Q: My target is a bacterial FHA domain-containing protein: MSDLSGGNSTTSISIKRDLPTPVPERTLENLSPADRGVINELGDDSALLLVQKGPNAGARYLLNSDITTVGRNPENDIFLDDVTVSRKHAEFRRNGRLFTVKDNGSLNGTYVNGDIAESTELVNGDSVQIGKYRLLFMTNGGKK

My starting design is a 63-residue minibinder: SQEEDDRRFAEAEKRHAEQLVRFMVARGMSAAFIREVLAHFMGGDPRLRKAYREVLAFLRSLQ

Predicted complex (target, then binder):
Amino acid sequence: MSDLSGGNSTTSISIKRDLPTPVPERTLENLSPADRGVINELGDDSALLLVQKGPNAGARYLLNSDITTVGRNPENDIFLDDVTVSRKHAEFRRNGRLFTVKDNGSLNGTYVNGDIAESTELVNGDSVQIGKYRLLFMTNGGKK
Amino acid sequence: SQEEDDRRFAEAEKRHAEQLVRFMVARGMSAAFIREVLAHFMGGDPRLRKAYREVLAFLRSLQ
Repeated sequence: MSDLSGGNSTTSISIKRDLPTPVPERTLENLSPADRGVINELGDDSALLLVQKGPNAGARYLLNSDITTVGRNPENDIFLDDVTVSRKHAEFRRNGRLFTVKDNGSLNGTYVNGDIAESTELVNGDSVQIGKYRLLFMTNGGKK
Repeated sequence: SQEEDDRRFAEAEKRHAEQLVRFMVARGMSAAFIREVLAHFMGGDPRLRKAYREVLAFLRSLQ
């Protein structure tokens, strides 16, 4: 009897066969058409964060306010529920078209492109590390 | 547990998808385009089936 059967399509237990194809970690160079479509509609005063790494990889957060809080406390605008994240870890701040990330004295620090950040301007494609979460910062850097 | 982690993932994804839907609607994006975006972000993940249906219902409630 051969174990080469393709019968796993009819076998009820094989849940792994039904899982989506692994999606490569998203970078600025391989964004999905859906992500590009949303990004193309962002105004100069908005940005999108994509969780590249962390328990909720693939999550997206819209930055559309002057201050967007991030931390382990559920009261934050971005709720990152993990012990590596401080309760009021950091803030994404918008001033006109400029976005910055400001660390609020977090225990583990906030990193931009691998460098510790106290208050750092963000540009399209920057990577922000908060605890075990790595977030890709994306804007419509498009033409006027 | 894995089940708890999956629930937290789905709840977080639903919350943020609803925020994104509000943004896209406010920007005047078509419902057809918004559904394409949601299908891409959520439609292929079995953990998100319930959340995806709820976000589509939310989109309909804004129309």

How does it sit on the target?

A: Every structure and binding effect here is computed by a predictive model, not measured. On the binder's first helix, Arg8 forms a salt bridge with target Asp81, while Phe9 and His16 meet target Asn56 and Tyr61, and Phe23 lies against target Leu42, Leu62 and Asn64. Loop residue Met29 touches target Glu41. On the second helix, Phe33, Val37 and His40 cover target Ala34, Gly37 and Val38. His40 also hydrogen-bonds to target Ser32, and Phe41 rests on target Arg60. This design is the template until a variant outranks it.

Q: If we introduce p.Phe23Val + p.His40Leu + p.Pro46Leu, should we expect the binder to improve?

A: No, expect a decline. The binder gives up the Phe23 ring and the hydrogen-bonding group of His40, while its loop residue Pro46 has no stable contact to lose. The variant cannot be placed reliably, and no single mutation can be blamed.

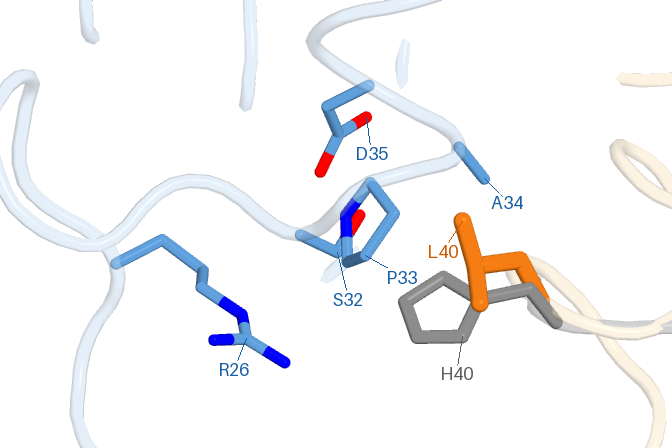
The p.His40Leu mutation is overlaid on the template's pose, with the old side chain gray, the new one orange, and target residues including Ser32 and Ala34 blue. These views use one predicted model apiece and draw its polar contacts as dashes; the text counts only contacts that most of the models share.

Q: Is p.Phe23Tyr + p.Met29His + p.Phe41Tyr worth synthesizing for tighter binding?

A: No, it is predicted to bind worse. Three nonpolar contact residues become more polar, which may spoil their packing, but the binder's position is too uncertain to tell.

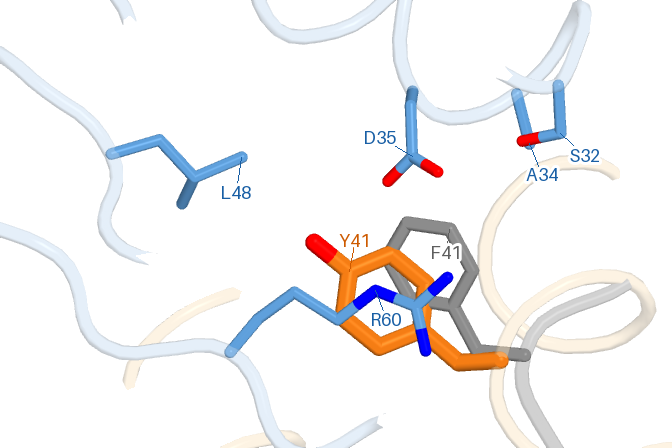
The p.Phe41Tyr mutation is overlaid on the template's pose near target Asp35, Leu48 and Arg60.

Q: Would p.Val37Leu, in the second helix, be worth keeping?

A: Not especially; predicted binding barely changes. Leucine touches target Ala34 and Val38 as valine does, and the binder shifts, perhaps to accommodate the longer side chain.

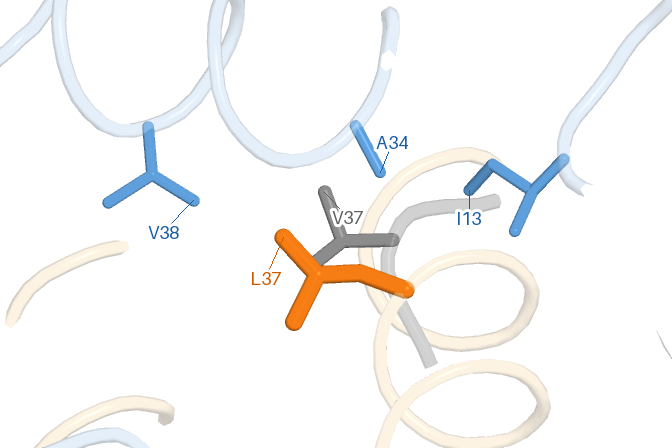
The p.Val37Leu mutation appears with target Ala34 and Val38.

Q: Should we expect p.Phe23Leu alone to improve the binder?

A: No, a decline is expected. No dependable pose emerges, but leucine may be too small to replace the ring against target Leu42, Leu62 and Asn64.

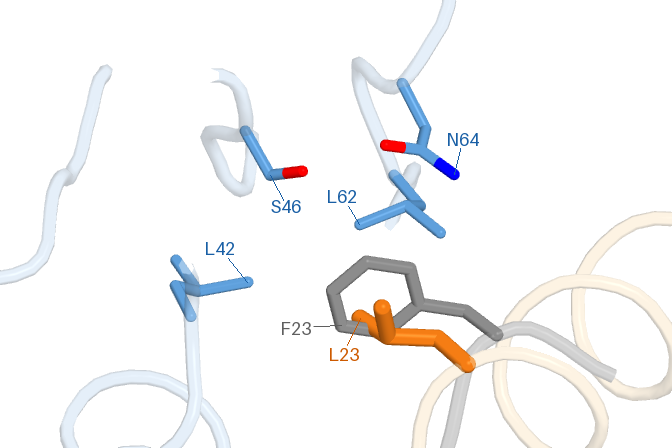
The p.Phe23Leu mutation appears with target Leu42, Leu62 and Asn64.

Q: Is p.His40Glu, in the second helix, worth making?

A: Yes, a large gain is predicted, and it becomes the template. Glutamate keeps histidine's contacts with target Ser32 and Ala34 and adds salt bridges to target Arg26 and Arg60, which seem to outweigh repulsion from nearby target Asp35. Binder Phe23 and Arg27 also gain contact with target Glu41, the arginine through a salt bridge.

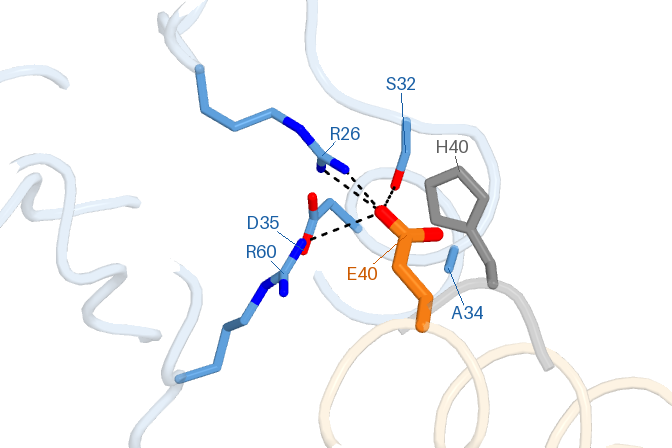
The p.His40Glu mutation appears with target Arg26, Ser32, Asp35 and Arg60.

Q: Would p.Phe23Ile be worth adopting?

A: No, predicted binding falls sharply. The template's ring lies against target Glu41, Leu42 and Leu62, whereas this variant has no trustworthy placement. As with leucine, being hydrophobic is apparently not enough.

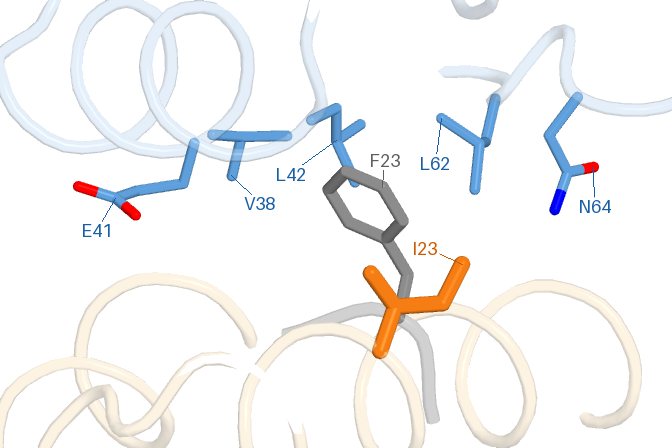
The p.Phe23Ile mutation appears with target Glu41, Leu42 and Leu62.

Q: If we introduce p.Gln19Lys in the first helix, should binding improve?

A: Yes, expect a large improvement, and the template takes it on. Glutamine only grazes target Leu62. Lysine lies along that residue and hydrogen-bonds to its backbone and to target Asn64, probably thanks to its longer reach. Target Arg60 also trades contact with binder Phe41 for binder Leu20 and Val37, including a hydrogen bond to the Val37 backbone.

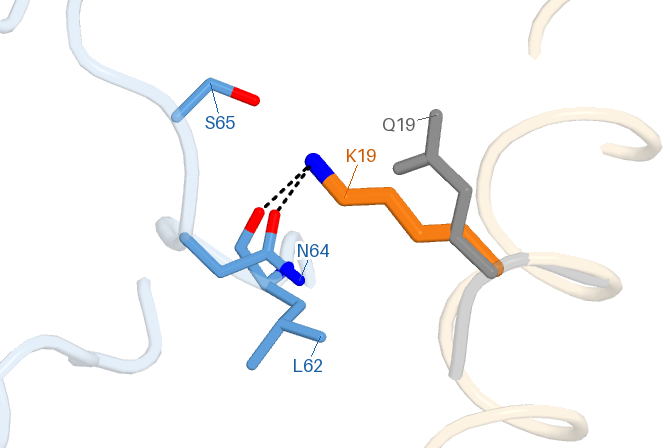
The p.Gln19Lys mutation appears with target Leu62, Asn64 and Ser65.

Q: Is p.Glu13Met + p.Phe33Glu + p.Phe41Asn worth synthesizing?

A: No, it is predicted to bind far worse. Binder Met13 touches target Ala59 and Tyr61 but lacks glutamate's hydrogen bond to the tyrosine. Binder Glu33 loses the ring's hold on target Ala34 and Gly37. Binder Asn41 hydrogen-bonds to target Arg60, which loses its packing with binder Leu20 and Val37. The individual effects cannot be separated.

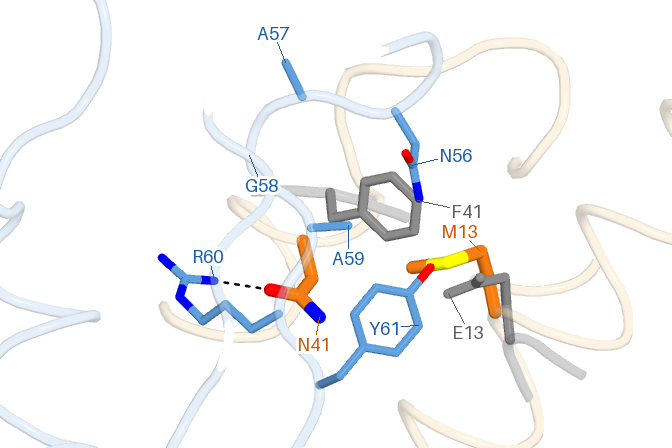
The p.Phe41Asn and p.Glu13Met mutations appear with target Ala59, Arg60 and Tyr61.

Q: Would p.Phe41Glu alone be worth keeping?

A: Not especially; modelled binding stays about level, so the template stands. The ring's contacts with target Asn56 and Gly58 give way to a salt bridge with target Arg60 and a hydrogen bond to its backbone, apparently an even trade.

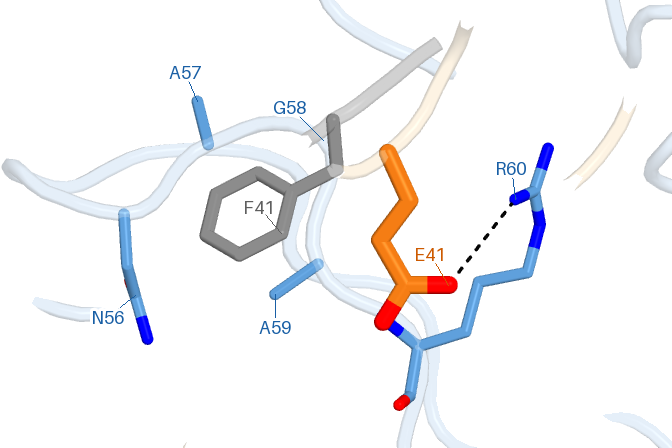
The p.Phe41Glu mutation appears with target Asn56, Gly58, Ala59 and Arg60.

Q: Should we expect improvement from p.Met24Gln + p.Arg27Glu + p.Phe41Val?

A: No, expect a steep decline, with no reliable pose. Reversing the charge of binder Arg27 plausibly turns its salt bridge with target Glu41 into repulsion. However, the binder also loses the Phe41 ring and Met24, which brushes target Val38, so the cause stays open.

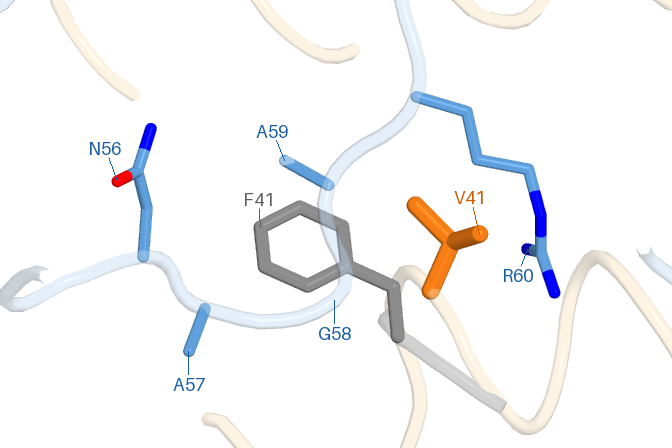
The p.Phe41Val mutation is overlaid on the template's pose near target Asn56 through Arg60.

Q: Is p.His16Tyr + p.Leu20Trp + p.Glu40Trp worth making for tighter binding?

A: No, much weaker binding is predicted. In the template, His16 contacts target Tyr61, Asp77 and Ile78, Leu20 meets target Arg60, and Glu40 pairs with target Arg26 and Arg60. Added bulk and lost charge could both hurt, though the variant's placement is unresolved.

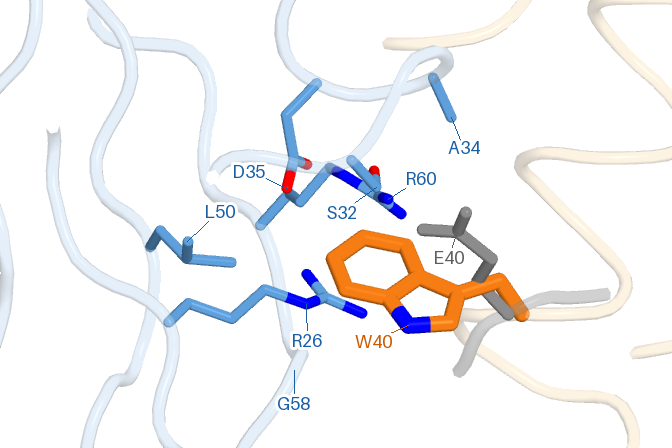
The p.Glu40Trp mutation is overlaid on the template's pose near target Arg26, Ser32 and Arg60.

Q: Would p.Val37Ile be worth adopting?

A: No, computed binding declines. Isoleucine still meets target Ala34 and Val38, but both the packing and the backbone hydrogen bond with target Arg60 disappear. Leucine may be tolerated in the starting design because those contacts are absent there.

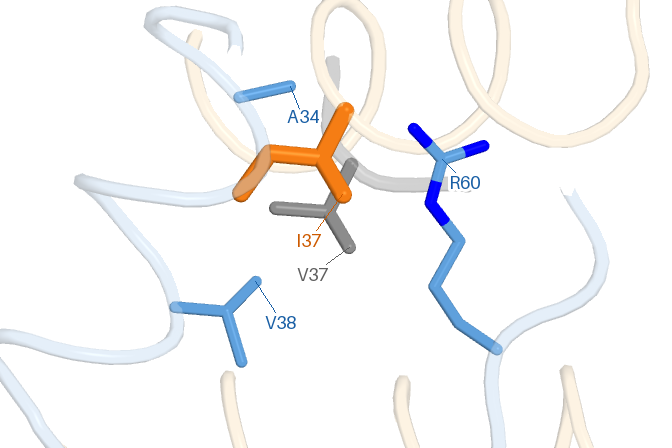
The p.Val37Ile mutation appears with target Ala34, Val38 and Arg60.

Q: If we introduce p.Phe9Tyr in the first helix, should the binder improve?

A: No, expect it to worsen. Phenylalanine rests on target Phe79, while tyrosine meets target Asn56, perhaps because its hydroxyl prefers a polar neighbour. Binder Leu20 and Val37 also lose touch with target Arg60.

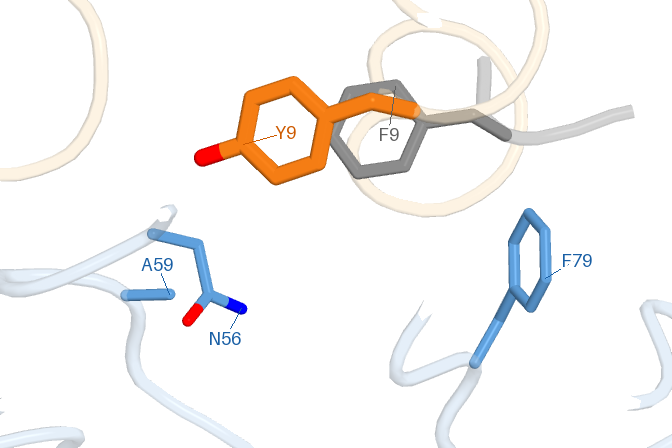
The p.Phe9Tyr mutation appears with target Asn56, Ala59 and Phe79.

Q: Is p.Arg27Lys, in the same helix, worth synthesizing?

A: No, weaker binding is predicted. Lysine still touches target Glu41 but forms no salt bridge, suggesting that arginine's reach and broad charged tip matter. Binder Leu20 and Val37 again part from target Arg60.

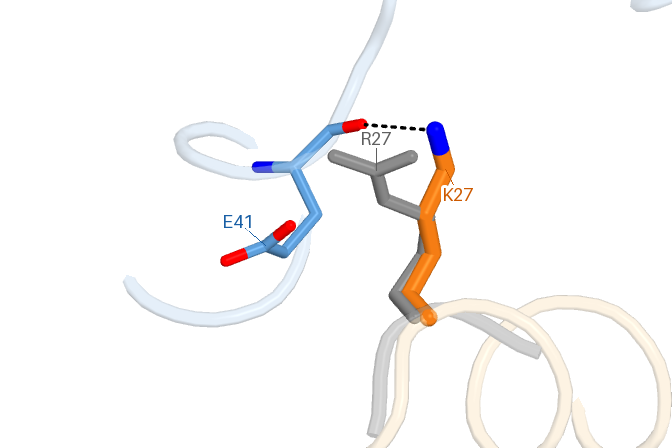
The p.Arg27Lys mutation appears with target Glu41.

Q: Would p.Leu20Val, also in the first helix, be worth keeping?

A: No, modelled binding drops a long way. Leucine reaches target Arg60, but valine, probably too short, only skims target Leu62. Binder Val37 loses target Arg60 too, and binder Phe33 leaves target Ala34.

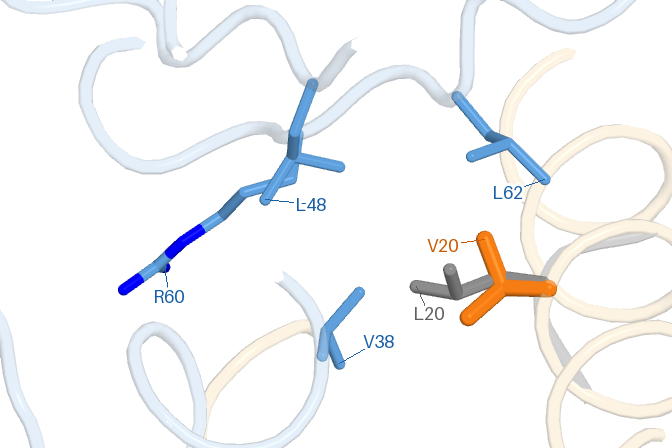
The p.Leu20Val mutation appears with target Val38, Leu48, Arg60 and Leu62.

Q: Should we expect the loop mutation p.Arg47Met to help?

A: No, a decline is expected. Arginine has a glancing contact with target Pro55, and methionine has no lasting one, which hardly explains the result. Binder Leu20 and Val37 lose target Arg60 here as well, so the effect may be indirect.

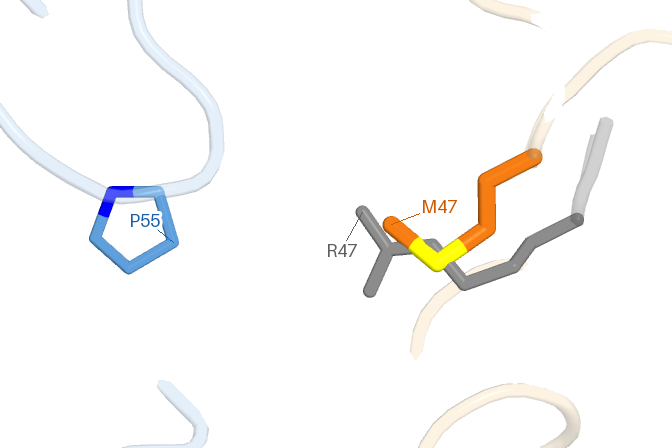
The p.Arg47Met mutation appears with target Pro55.

Q: Is p.Asp5Arg + p.Ala12Ser + p.Phe41Glu worth making?

A: Yes, tighter binding is predicted, and all three enter the template. In the first helix, Arg5 replaces an acid near target Asp81 and forms a salt bridge with it, while Ser12 touches target Phe79 as alanine does. Binder Glu41 trades the ring's packing for a salt bridge to target Arg60. Since p.Phe41Glu alone changes little, Arg5 is a plausible contributor, but no variant isolates it.

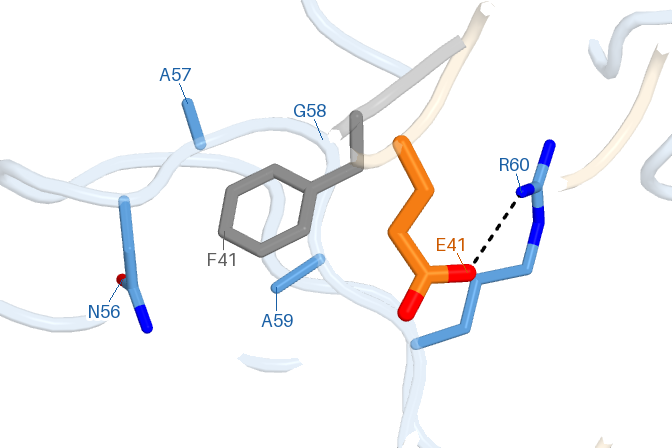
The p.Phe41Glu mutation appears with target Asn56 through Arg60.

Q: Would p.Glu41Ser be worth adopting?

A: Not especially; predicted binding hardly moves, and glutamate stays. A hydrogen bond replaces the salt bridge to target Arg60, and binder Met24 and Glu36 gain contact with target Val38 and Ala34, respectively. Charge at this position seems dispensable.

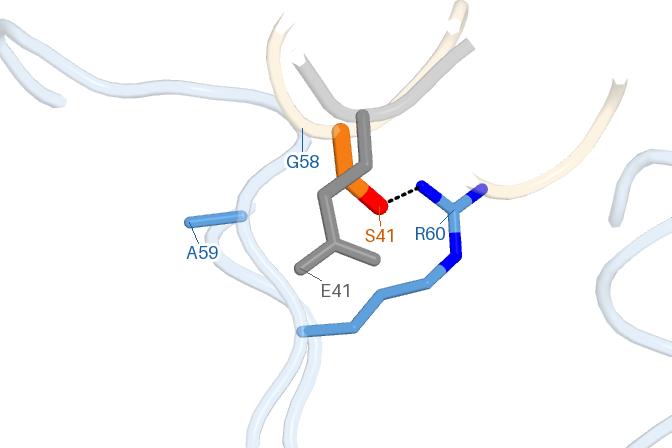
The p.Glu41Ser mutation appears with target Gly58, Ala59 and Arg60.

Q: Which design ranks highest overall?

A: The one carrying p.Asp5Arg + p.Ala12Ser + p.Gln19Lys + p.His40Glu + p.Phe41Glu. Its interface is modelled with confidence, and it is predicted to bind far better than the start. Its sequence is: SQEERDRRFAESEKRHAEKLVRFMVARGMSAAFIREVLAEEMGGDPRLRKAYREVLAFLRSLQ

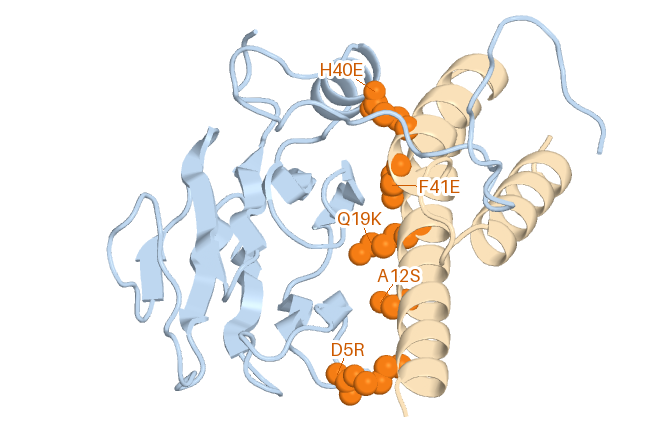
The whole complex shows the target in pale blue and the binder in pale orange, with side chains that differ from the start as orange spheres.

Q: What does this target want from a binder?

A: The predictions most clearly favor glutamate at binder position 40, pairing with target Arg26 and Arg60, and lysine at 19, reaching target Leu62 and Asn64. They prefer arginine at 27 opposite target Glu41 and, less certainly, at 5 opposite target Asp81.

For packing, they favor binder Phe23 against target Leu42 and Leu62, binder Phe9 against target Phe79, and binder Leu20 and Val37 beside target Arg60. Binder position 41 is permissive, accepting phenylalanine, glutamate or serine.

They disfavor several swaps that look conservative: leucine or isoleucine at binder position 23, valine at 20, isoleucine at 37, tyrosine at 9 and lysine at 27. Methionine at 47 also fares worse, despite how little that loop position touches. Against this surface, a side chain's length and shape appear to matter alongside its chemical class.